The target is a PadR N-terminal domain-containing transcription regulator from Lonsdalea, and the sequence used here may be only one domain of the protein.

Target sequence: MKKSLSHADAQPEEIGTQPPQRASRRAKVFNRHELFLLILYLTRINPTHGYEIIRSVEDYSQGAYIPSPGVIYPLLSTLESEGLAAGHEENGKKQFAITLRGRKYLDKQNDHLLTTLAKLKALVLTHNPRRVPDIDDAIENLKACIRKKLHRGNLNSEQIKHVRDAIDAAARAIDAL

The site spans strand residues A86 to H88, E90 and Q95 to I98, with N91 and T99 in adjoining loops. It also takes in a loop from N46 to H49, the helical residue E52, and a helix carrying L100, R101, R103, K104 and D107. The design is a 63-residue minibinder that meets this surface with two helices.

Starting binder: GEEEYEREKRRLNRELEEIYAELKRRGDAGEEEEERAYAERQRELFRVRNAYERAERRRRRRR

The predicted pose of the binder on its target:
């Protein structure tokens, strides 16, 4: 069995020489191996365009980290060349999906993957310094209520309308402040 | 439509997960068979997504 995956060869491209911005001139957020695992993990949902992977990282980090195409696409190419993800191109767009070999690789790297996901979560918590805990708590409480209603009870169309109207009314009240 | 696409995507992903789970139970015995089955389902996922995207493009043009 070959352990043919070598991430040492990919390290030189991780130096973050970027335009001067106060927040973006910090040390790089993720090293190459961390991004490699994260991207592979995201291809498990099948099938995924490269731009959707970028958006997924942005969404998971709530905007705290937005990887560039120049970082993501070379890593996707490496994943494909090593057989960890399969690519399919049609109409000038390429989709990616994790292979069986890729799933085995993620299982072997599970501790590193979990650490990477925890790092991403921690980045979210520290990136939003203007968070107001009382508002965050209220939002999470609303989400929990909605999940409970949708999870166990099938809402009829009238009940769905009432939920939407309540949310819309709250939005209008907030806009009026 | 989108509901049919999401249903087919979930079904195929479940089948892919089942194939992987079977590979883990059997080890190397039957690996070639499981790899073929996995590849077939994955090709179907690509086809289903492509068909959905083509239909969405046609719908937007008519609007």
């Amino acid at each position: 069995m070959k352990k043919s995956l070598s991430h040492a060869d990919a390290q030189p491209e991780e130096i973050g020489t970027q335009p001067p911005q106060r927040a973006s001139r910090r040390a790089k957020v993720f090293n190459r191996h961390e991004l490699f695992l994260l991207i592979l993990y995201l291809t498990r949902i099948n099938p995924t365009h490269g731009y959707e992977i970028i958006r997924s990282v942005e969404d998971y980090s709530q905007g705290a980290y937005i990887p560039s195409p120049g970082v993501i696409y070379p890593l996707l190419s490496t994943l494909e060349s090593e057989g960890l993800a399969a690519g399919h191109e049609e109409n000038g767009k390429k989709q990616f999906a994790i292979t069986l070999r890729g799933r085995k690789y993620l299982d072997k790297q599970n501790d590193h993957l979990l650490t990477t996901l925890a790092k991403l979560k921690a980045l979210v918590l520290t990136h939003n310094p203007r968070r107001v805990p009382d508002i965050d708590d209220a939002i999470e409480n609303l989400k929990a209520c909605i999940r409970k209603k949708l999870h166990r009870g099938n809402l009829n169309s009238e009940q769905i309308k009432h939920v939407r109207d309540a949310i819309d009314a709250a939005a209008r009240a907030i806009d009026a402040l | 439509g989108e509901e049919e696409y999401e249903r087919e995507k979930r079904r195929l992903n479940r089948e892919l997960e089942e194939i992987y789970a079977e590979l883990k139970r059997r080890g190397d015995a039957g690996e070639e068979e499981e790899e073929r089955a996995y590849a077939e389902r994955q090709r179907e996922l690509f086809r289903v997504r492509n068909a959905y995207e083509r239909a969405e493009r046609r719908r937007r043009r008519r609007r």

All structures here are computed rather than measured, and every statement about binding is a prediction drawn from a modeled interface. Each round makes one replacement in the current lead, initially the starting binder, and is judged against that lead.

Round 1 replaces R with K at position 49, in the binder's second helix, and predicted binding is unchanged. Like arginine, lysine forms a salt bridge with target E52, hydrogen bonds to the backbone of target P47, and lies against P47 and Q95. Either long, positive side chain appears to serve. The current lead keeps its arginine.

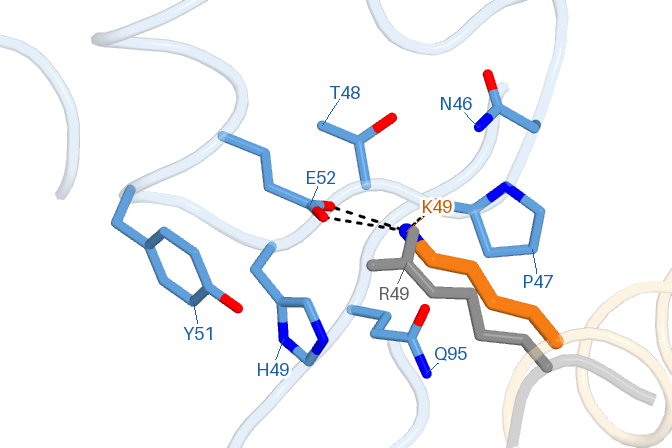
R to K at position 49 near target P47, E52 and Q95, with the old side chain gray, the new one orange and target residues blue. The close-ups each come from a single predicted structure, whose polar contacts are dashed; some don't hold up in repeat predictions, and the text doesn't count them.

In round 2, N to D at position 13 in the first helix makes no difference to predicted binding. The asparagine hydrogen bonds to target N46 and the backbone of target I45, whereas aspartate finds no lasting partner. Those bonds seem dispensable, as do a few contacts lost elsewhere. The replacement is not kept.

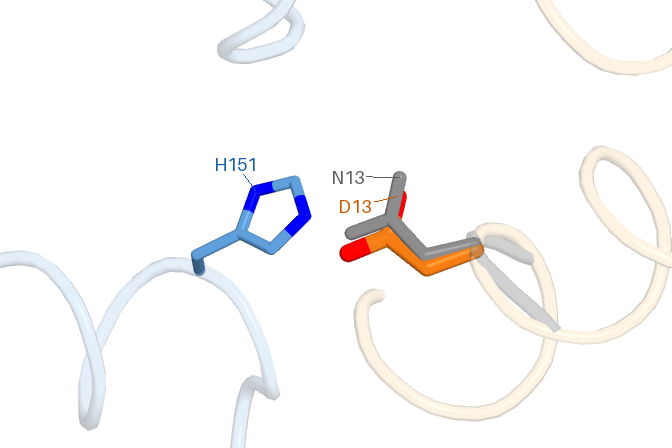
N to D at position 13, with the old binder laid onto the new pose and target H151 drawn.

With Y to M at position 20, round 3 is predicted to bind worse. The tyrosine, on the first helix, rests against target L100, R103, K104 and D107, and hydrogen bonds to D107 and the R103 backbone. Methionine retains only the packing on L100 and R103, and binder L23 loses touch with target K104. A broad ring with a hydroxyl probably suits this partly greasy, partly charged patch better than a flexible nonpolar chain. Tyrosine stays.

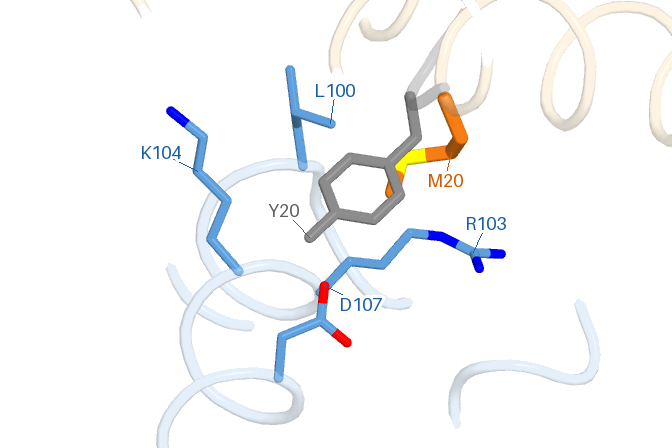
Y to M at position 20, beside target L100, R103, K104 and D107.

Round 4 makes the replacement N to D at position 50, which is predicted to boost binding. Both second-helix side chains hydrogen bond to target H88 and Q95 and pack against target E90. Aspartate gives up the hydrogen bond to E90 and puts a like charge beside it, while binder R57 gains contact with target N91. A carboxylate may accept hydrogen bonds from H88 and Q95 more strongly, though the contacts do not settle the cause. This design becomes the current lead.

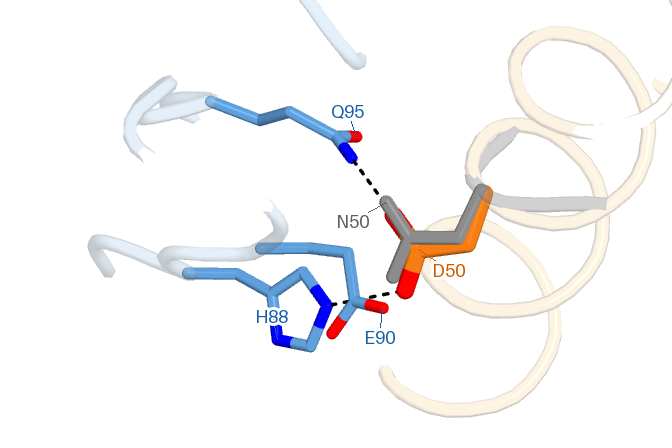
N to D at position 50 near target H88, E90 and Q95, with the old binder laid onto the new pose.

For E to R at position 18, in round 5, predicted binding is unchanged. Neither side chain at this first-helix position keeps any contact with the target, which likely explains why reversing the charge matters so little. Binder L45 slips off target P47 without apparent cost. The current lead stands.

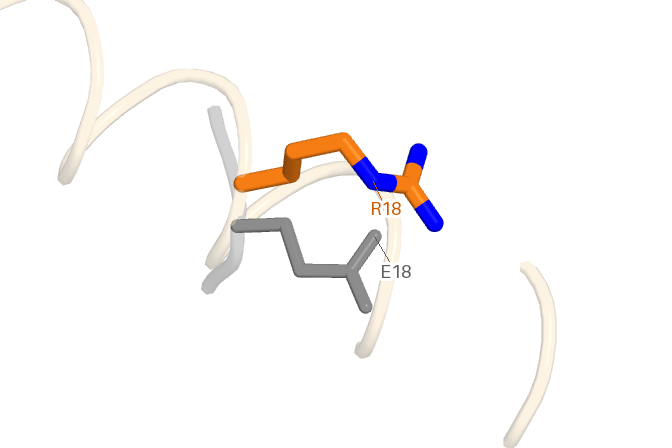
E to R at position 18, with no target residue close enough to draw.

Round 6 tries D to E at position 50 and is predicted to bind worse. Glutamate still hydrogen bonds to target H88 and still sits by the negative E90, but the bond to target Q95 disappears, as does the contact between binder R57 and target N91. Asparagine and aspartate both engage H88 and Q95 together, so the extra methylene may spoil that geometry. Aspartate is retained.

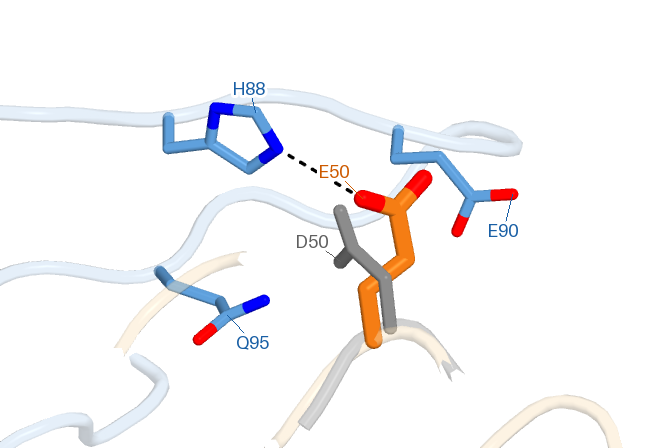
D to E at position 50, beside target H88, E90 and Q95.

In round 7, R to L at position 49 is predicted to diminish binding sharply. The arginine ties the binder to target E52, P47 and Q95; with leucine, no reliable bound arrangement emerges, so new contacts cannot be described. Leucine is shorter and can offer neither a salt bridge nor a side-chain hydrogen bond. Since lysine is tolerated, reach and positive charge are the likely requirements. The replacement is dropped.

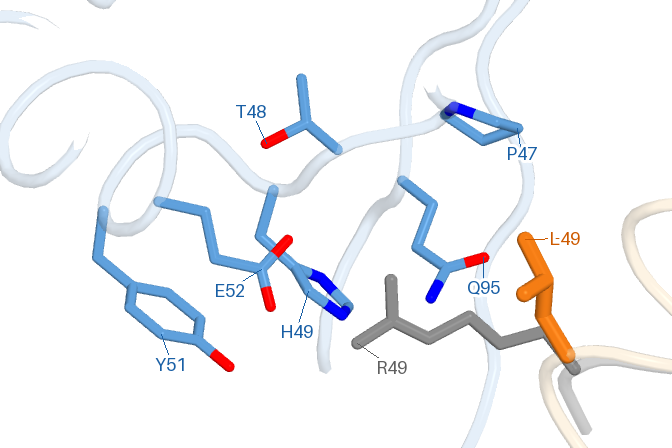
R to L at position 49, with target P47, H49, E52 and Q95.

Round 8 brings E to L at position 34 in the second helix, and predicted binding is improved. Both residues merely graze target L100. Binder E31 gains packing against target K104, while binder Y20 loses its packing on target K104 and D107 and its bond to the R103 backbone. A nonpolar neighbor may suit L100 better than a charged one, but these mixed changes give no clear explanation. Leucine joins D50 in the current lead.

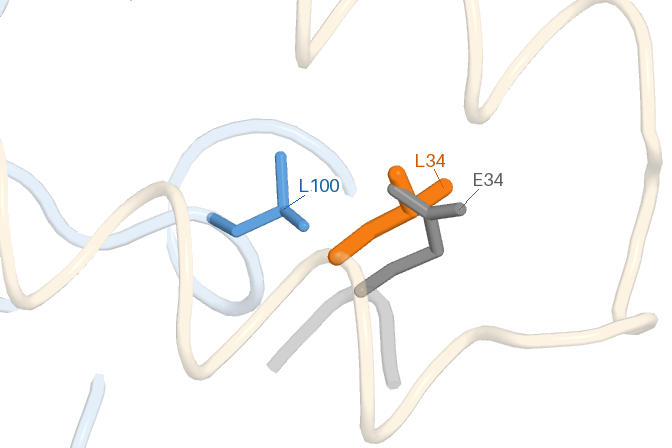
E to L at position 34, next to target L100.

Y to L at position 38, in round 9, is predicted to bind far worse. From the second helix, the tyrosine covers target T99, L100 and R103 and hydrogen bonds to R103. The leucine variant cannot be placed on the target with confidence. Hydrophobicity alone seems insufficient here, and the ring's breadth, its hydroxyl or both may be needed. The current lead keeps tyrosine.

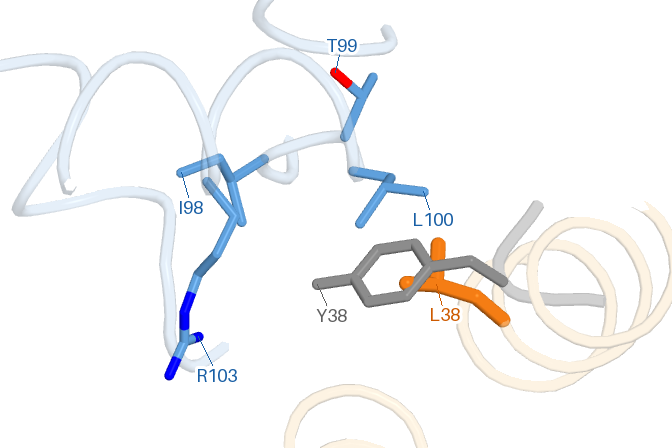
Y to L at position 38, with target I98, T99, L100 and R103.

Round 10, Q to N at position 42, is predicted to bind better. The shorter amide preserves the hydrogen bond from the second helix to the backbone of target I98 but no longer packs on target A97. Meanwhile binder F46 gains contact with target G87. One plausible reading is that the shorter side chain lets the helix settle more snugly against the strands. N42 is carried forward with L34 and D50.

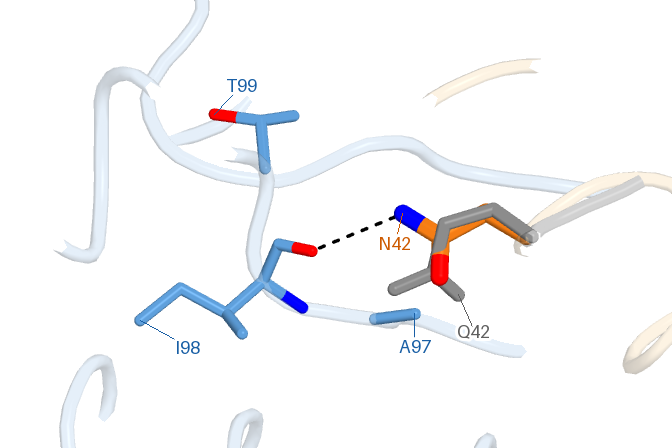
Q to N at position 42, beside target A97, I98 and T99.

After E to R at position 53 in round 11, predicted binding is reduced. The glutamate, on the second helix, hydrogen bonds to target H49, while arginine only brushes H49 and Y51. Binder F46 also loses contact with target A86 and G87, and a new salt bridge from binder R57 to target E90 does not make up the difference. H49 may prefer a hydrogen-bond acceptor opposite it, so glutamate is plausibly the better match. The current lead is unaltered.

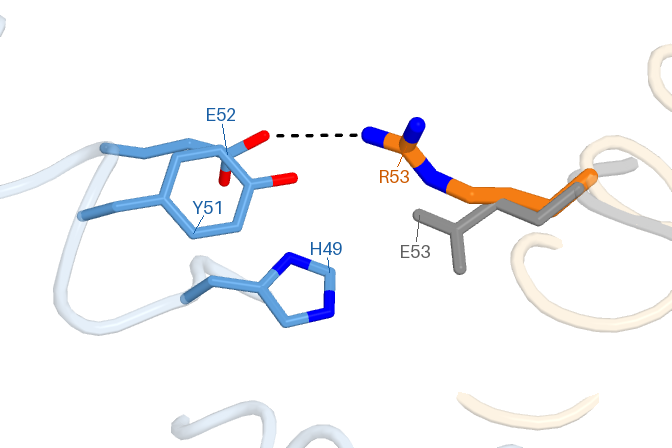
E to R at position 53, near target H49, Y51 and E52.

Round 12 turns N to A at position 13, leaving predicted binding about the same. In the current lead this asparagine only skims target N46, and alanine makes no persistent contact. Binder Y38 stops packing on target R103, and binder F46 on target G87, without evident penalty. As with aspartate earlier, the position appears to contribute little. Asparagine remains.

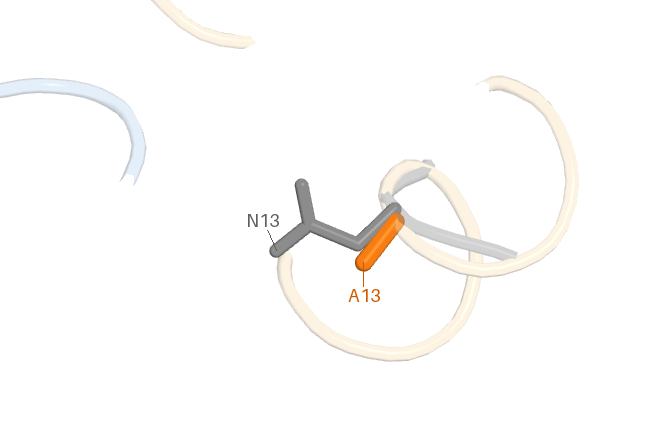
N to A at position 13, with the old binder laid onto the new pose and no target residue near enough to draw.

Round 13 repeats R to K at position 49, now in the current lead, and predicted binding is unchanged. Lysine keeps the salt bridge to target E52 and the packing on target P47 and Q95. This time it lacks the bond to the P47 backbone, and both it and binder E53 pack on target H49. The charge pairing therefore looks more important than that backbone bond. Arginine stays in place.

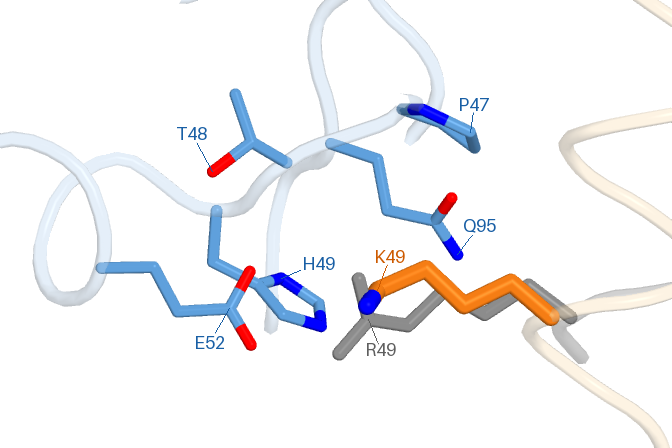
R to K at position 49, with target P47, H49, E52 and Q95.

In round 14, F to L at position 46 is predicted to diminish binding greatly. The phenylalanine spreads from the second helix across target P47, A86, G87, H88, Q95, F96 and A97. Leucine reaches only P47, H88 and Q95, and a new hydrogen bond from binder R49 to target Q95 fails to compensate. A flat aromatic ring seems to cover this strand surface in a way a branched chain cannot. The replacement is discarded.

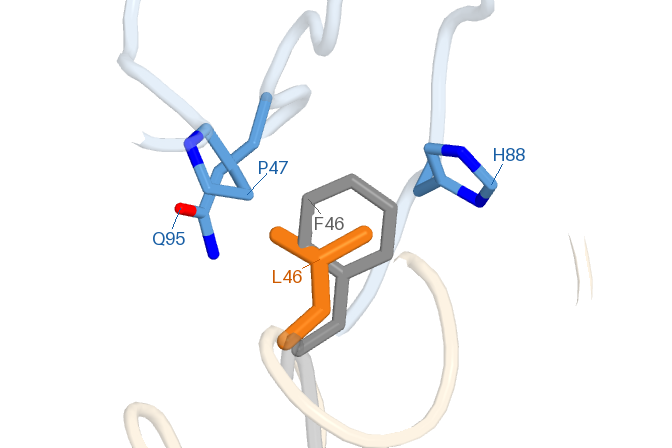
F to L at position 46 near target P47, H88 and Q95, with the old binder laid onto the new pose.

With F to A at position 46, round 15 is predicted to bind worse. Alanine touches target P47 and H88, and its backbone hydrogen bonds to target Q95, but most of the ring's coverage is gone. Binder R57 also comes near the like-charged target K93. Both replacements here point to the value of the ring, although the contacts leave unclear why alanine costs less than leucine. Phenylalanine is kept.

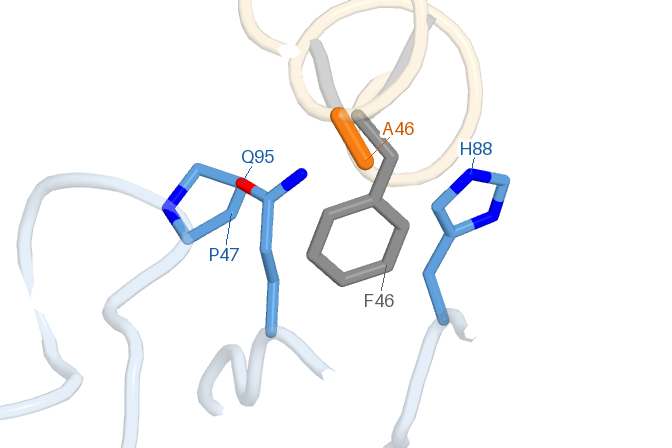
F to A at position 46 near target P47, H88 and Q95, with the old binder laid onto the new pose.

Round 16 makes E to D at position 31, with no real change in predicted binding. The glutamate, in the second helix, packs against target K104 and forms a salt bridge with it; the shorter aspartate holds neither contact. This ion pair apparently adds little, perhaps because water competes for both charges. The current lead is retained.

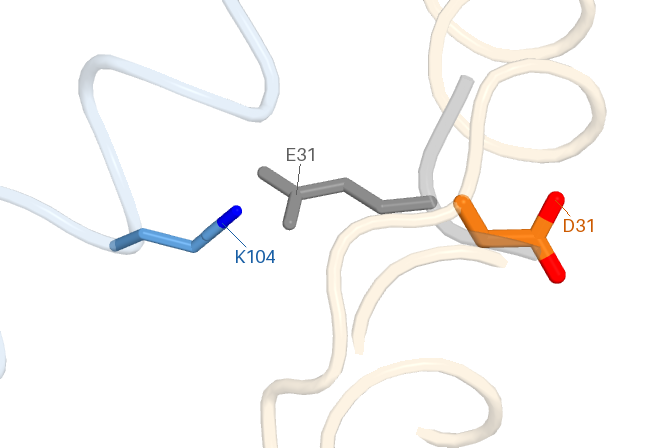
E to D at position 31, with target K104.

For L to Y at position 16, in round 17, predicted binding is reduced. Both first-helix residues make only glancing contact with target R103, so the larger ring gains nothing visible. Binder E31 loses its packing on target K104, but the previous round suggests that is harmless. The contacts do not account for this result, and leucine stays.

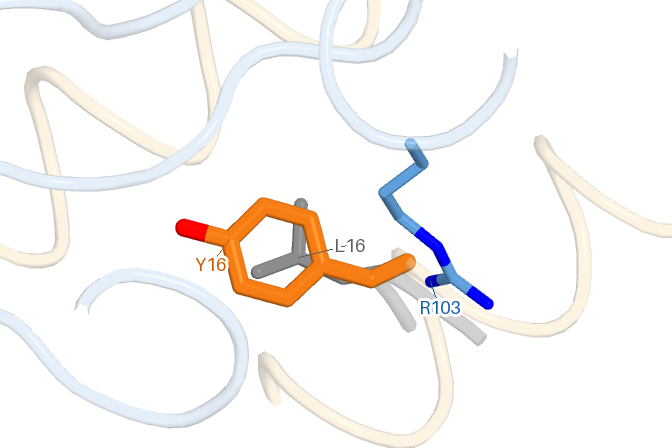
L to Y at position 16, beside target R103.

In round 18, D to E at position 28 leaves predicted binding where it was. The residue lies in a binder loop, and either acid scarcely meets target K104. The added length creates no new interaction, and the replacement is not adopted.

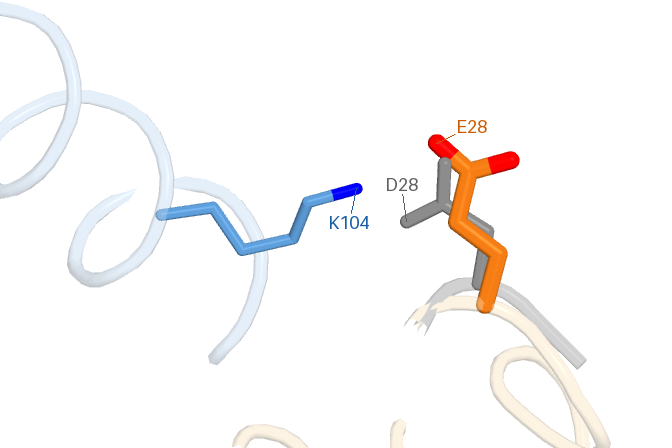
D to E at position 28, near target K104.

The best design overall is the one from round 10, combining N to D at position 50, E to L at position 34 and Q to N at position 42. It is predicted to bind far better than the starting binder, and its interface is modeled with confidence.

Final binder: GEEEYEREKRRLNRELEEIYAELKRRGDAGEEELERAYAERNRELFRVRDAYERAERRRRRRR

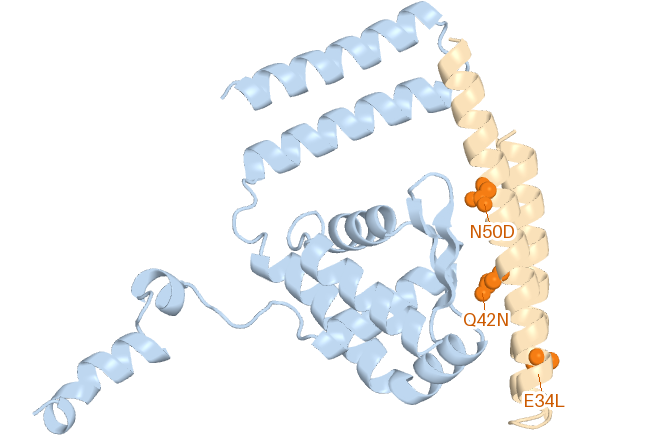
The final complex, with the target pale blue, the binder pale orange and the side chains that differ from the start as orange spheres.

The predictions favor an interface anchored by aromatic binder residues: F46 across the target's strands and P47, Y38 against target T99, L100 and R103, and Y20 on the same target helix, bonded to D107. Binder position 49 wants a long positive side chain, R or K, to meet target E52. Short polar residues do best at position 42, where N bonds to the target I98 backbone, and position 50, where D bonds to target H88 and Q95. Glutamate is preferred to arginine at position 53, facing target H49, and leucine to glutamate at position 34, near target L100. Binder positions 13, 18, 28 and 31 tolerate the replacements tried. The predictions argue against aliphatic replacements for the aromatic anchors, leucine at position 49, a longer acid at position 50 and tyrosine at position 16.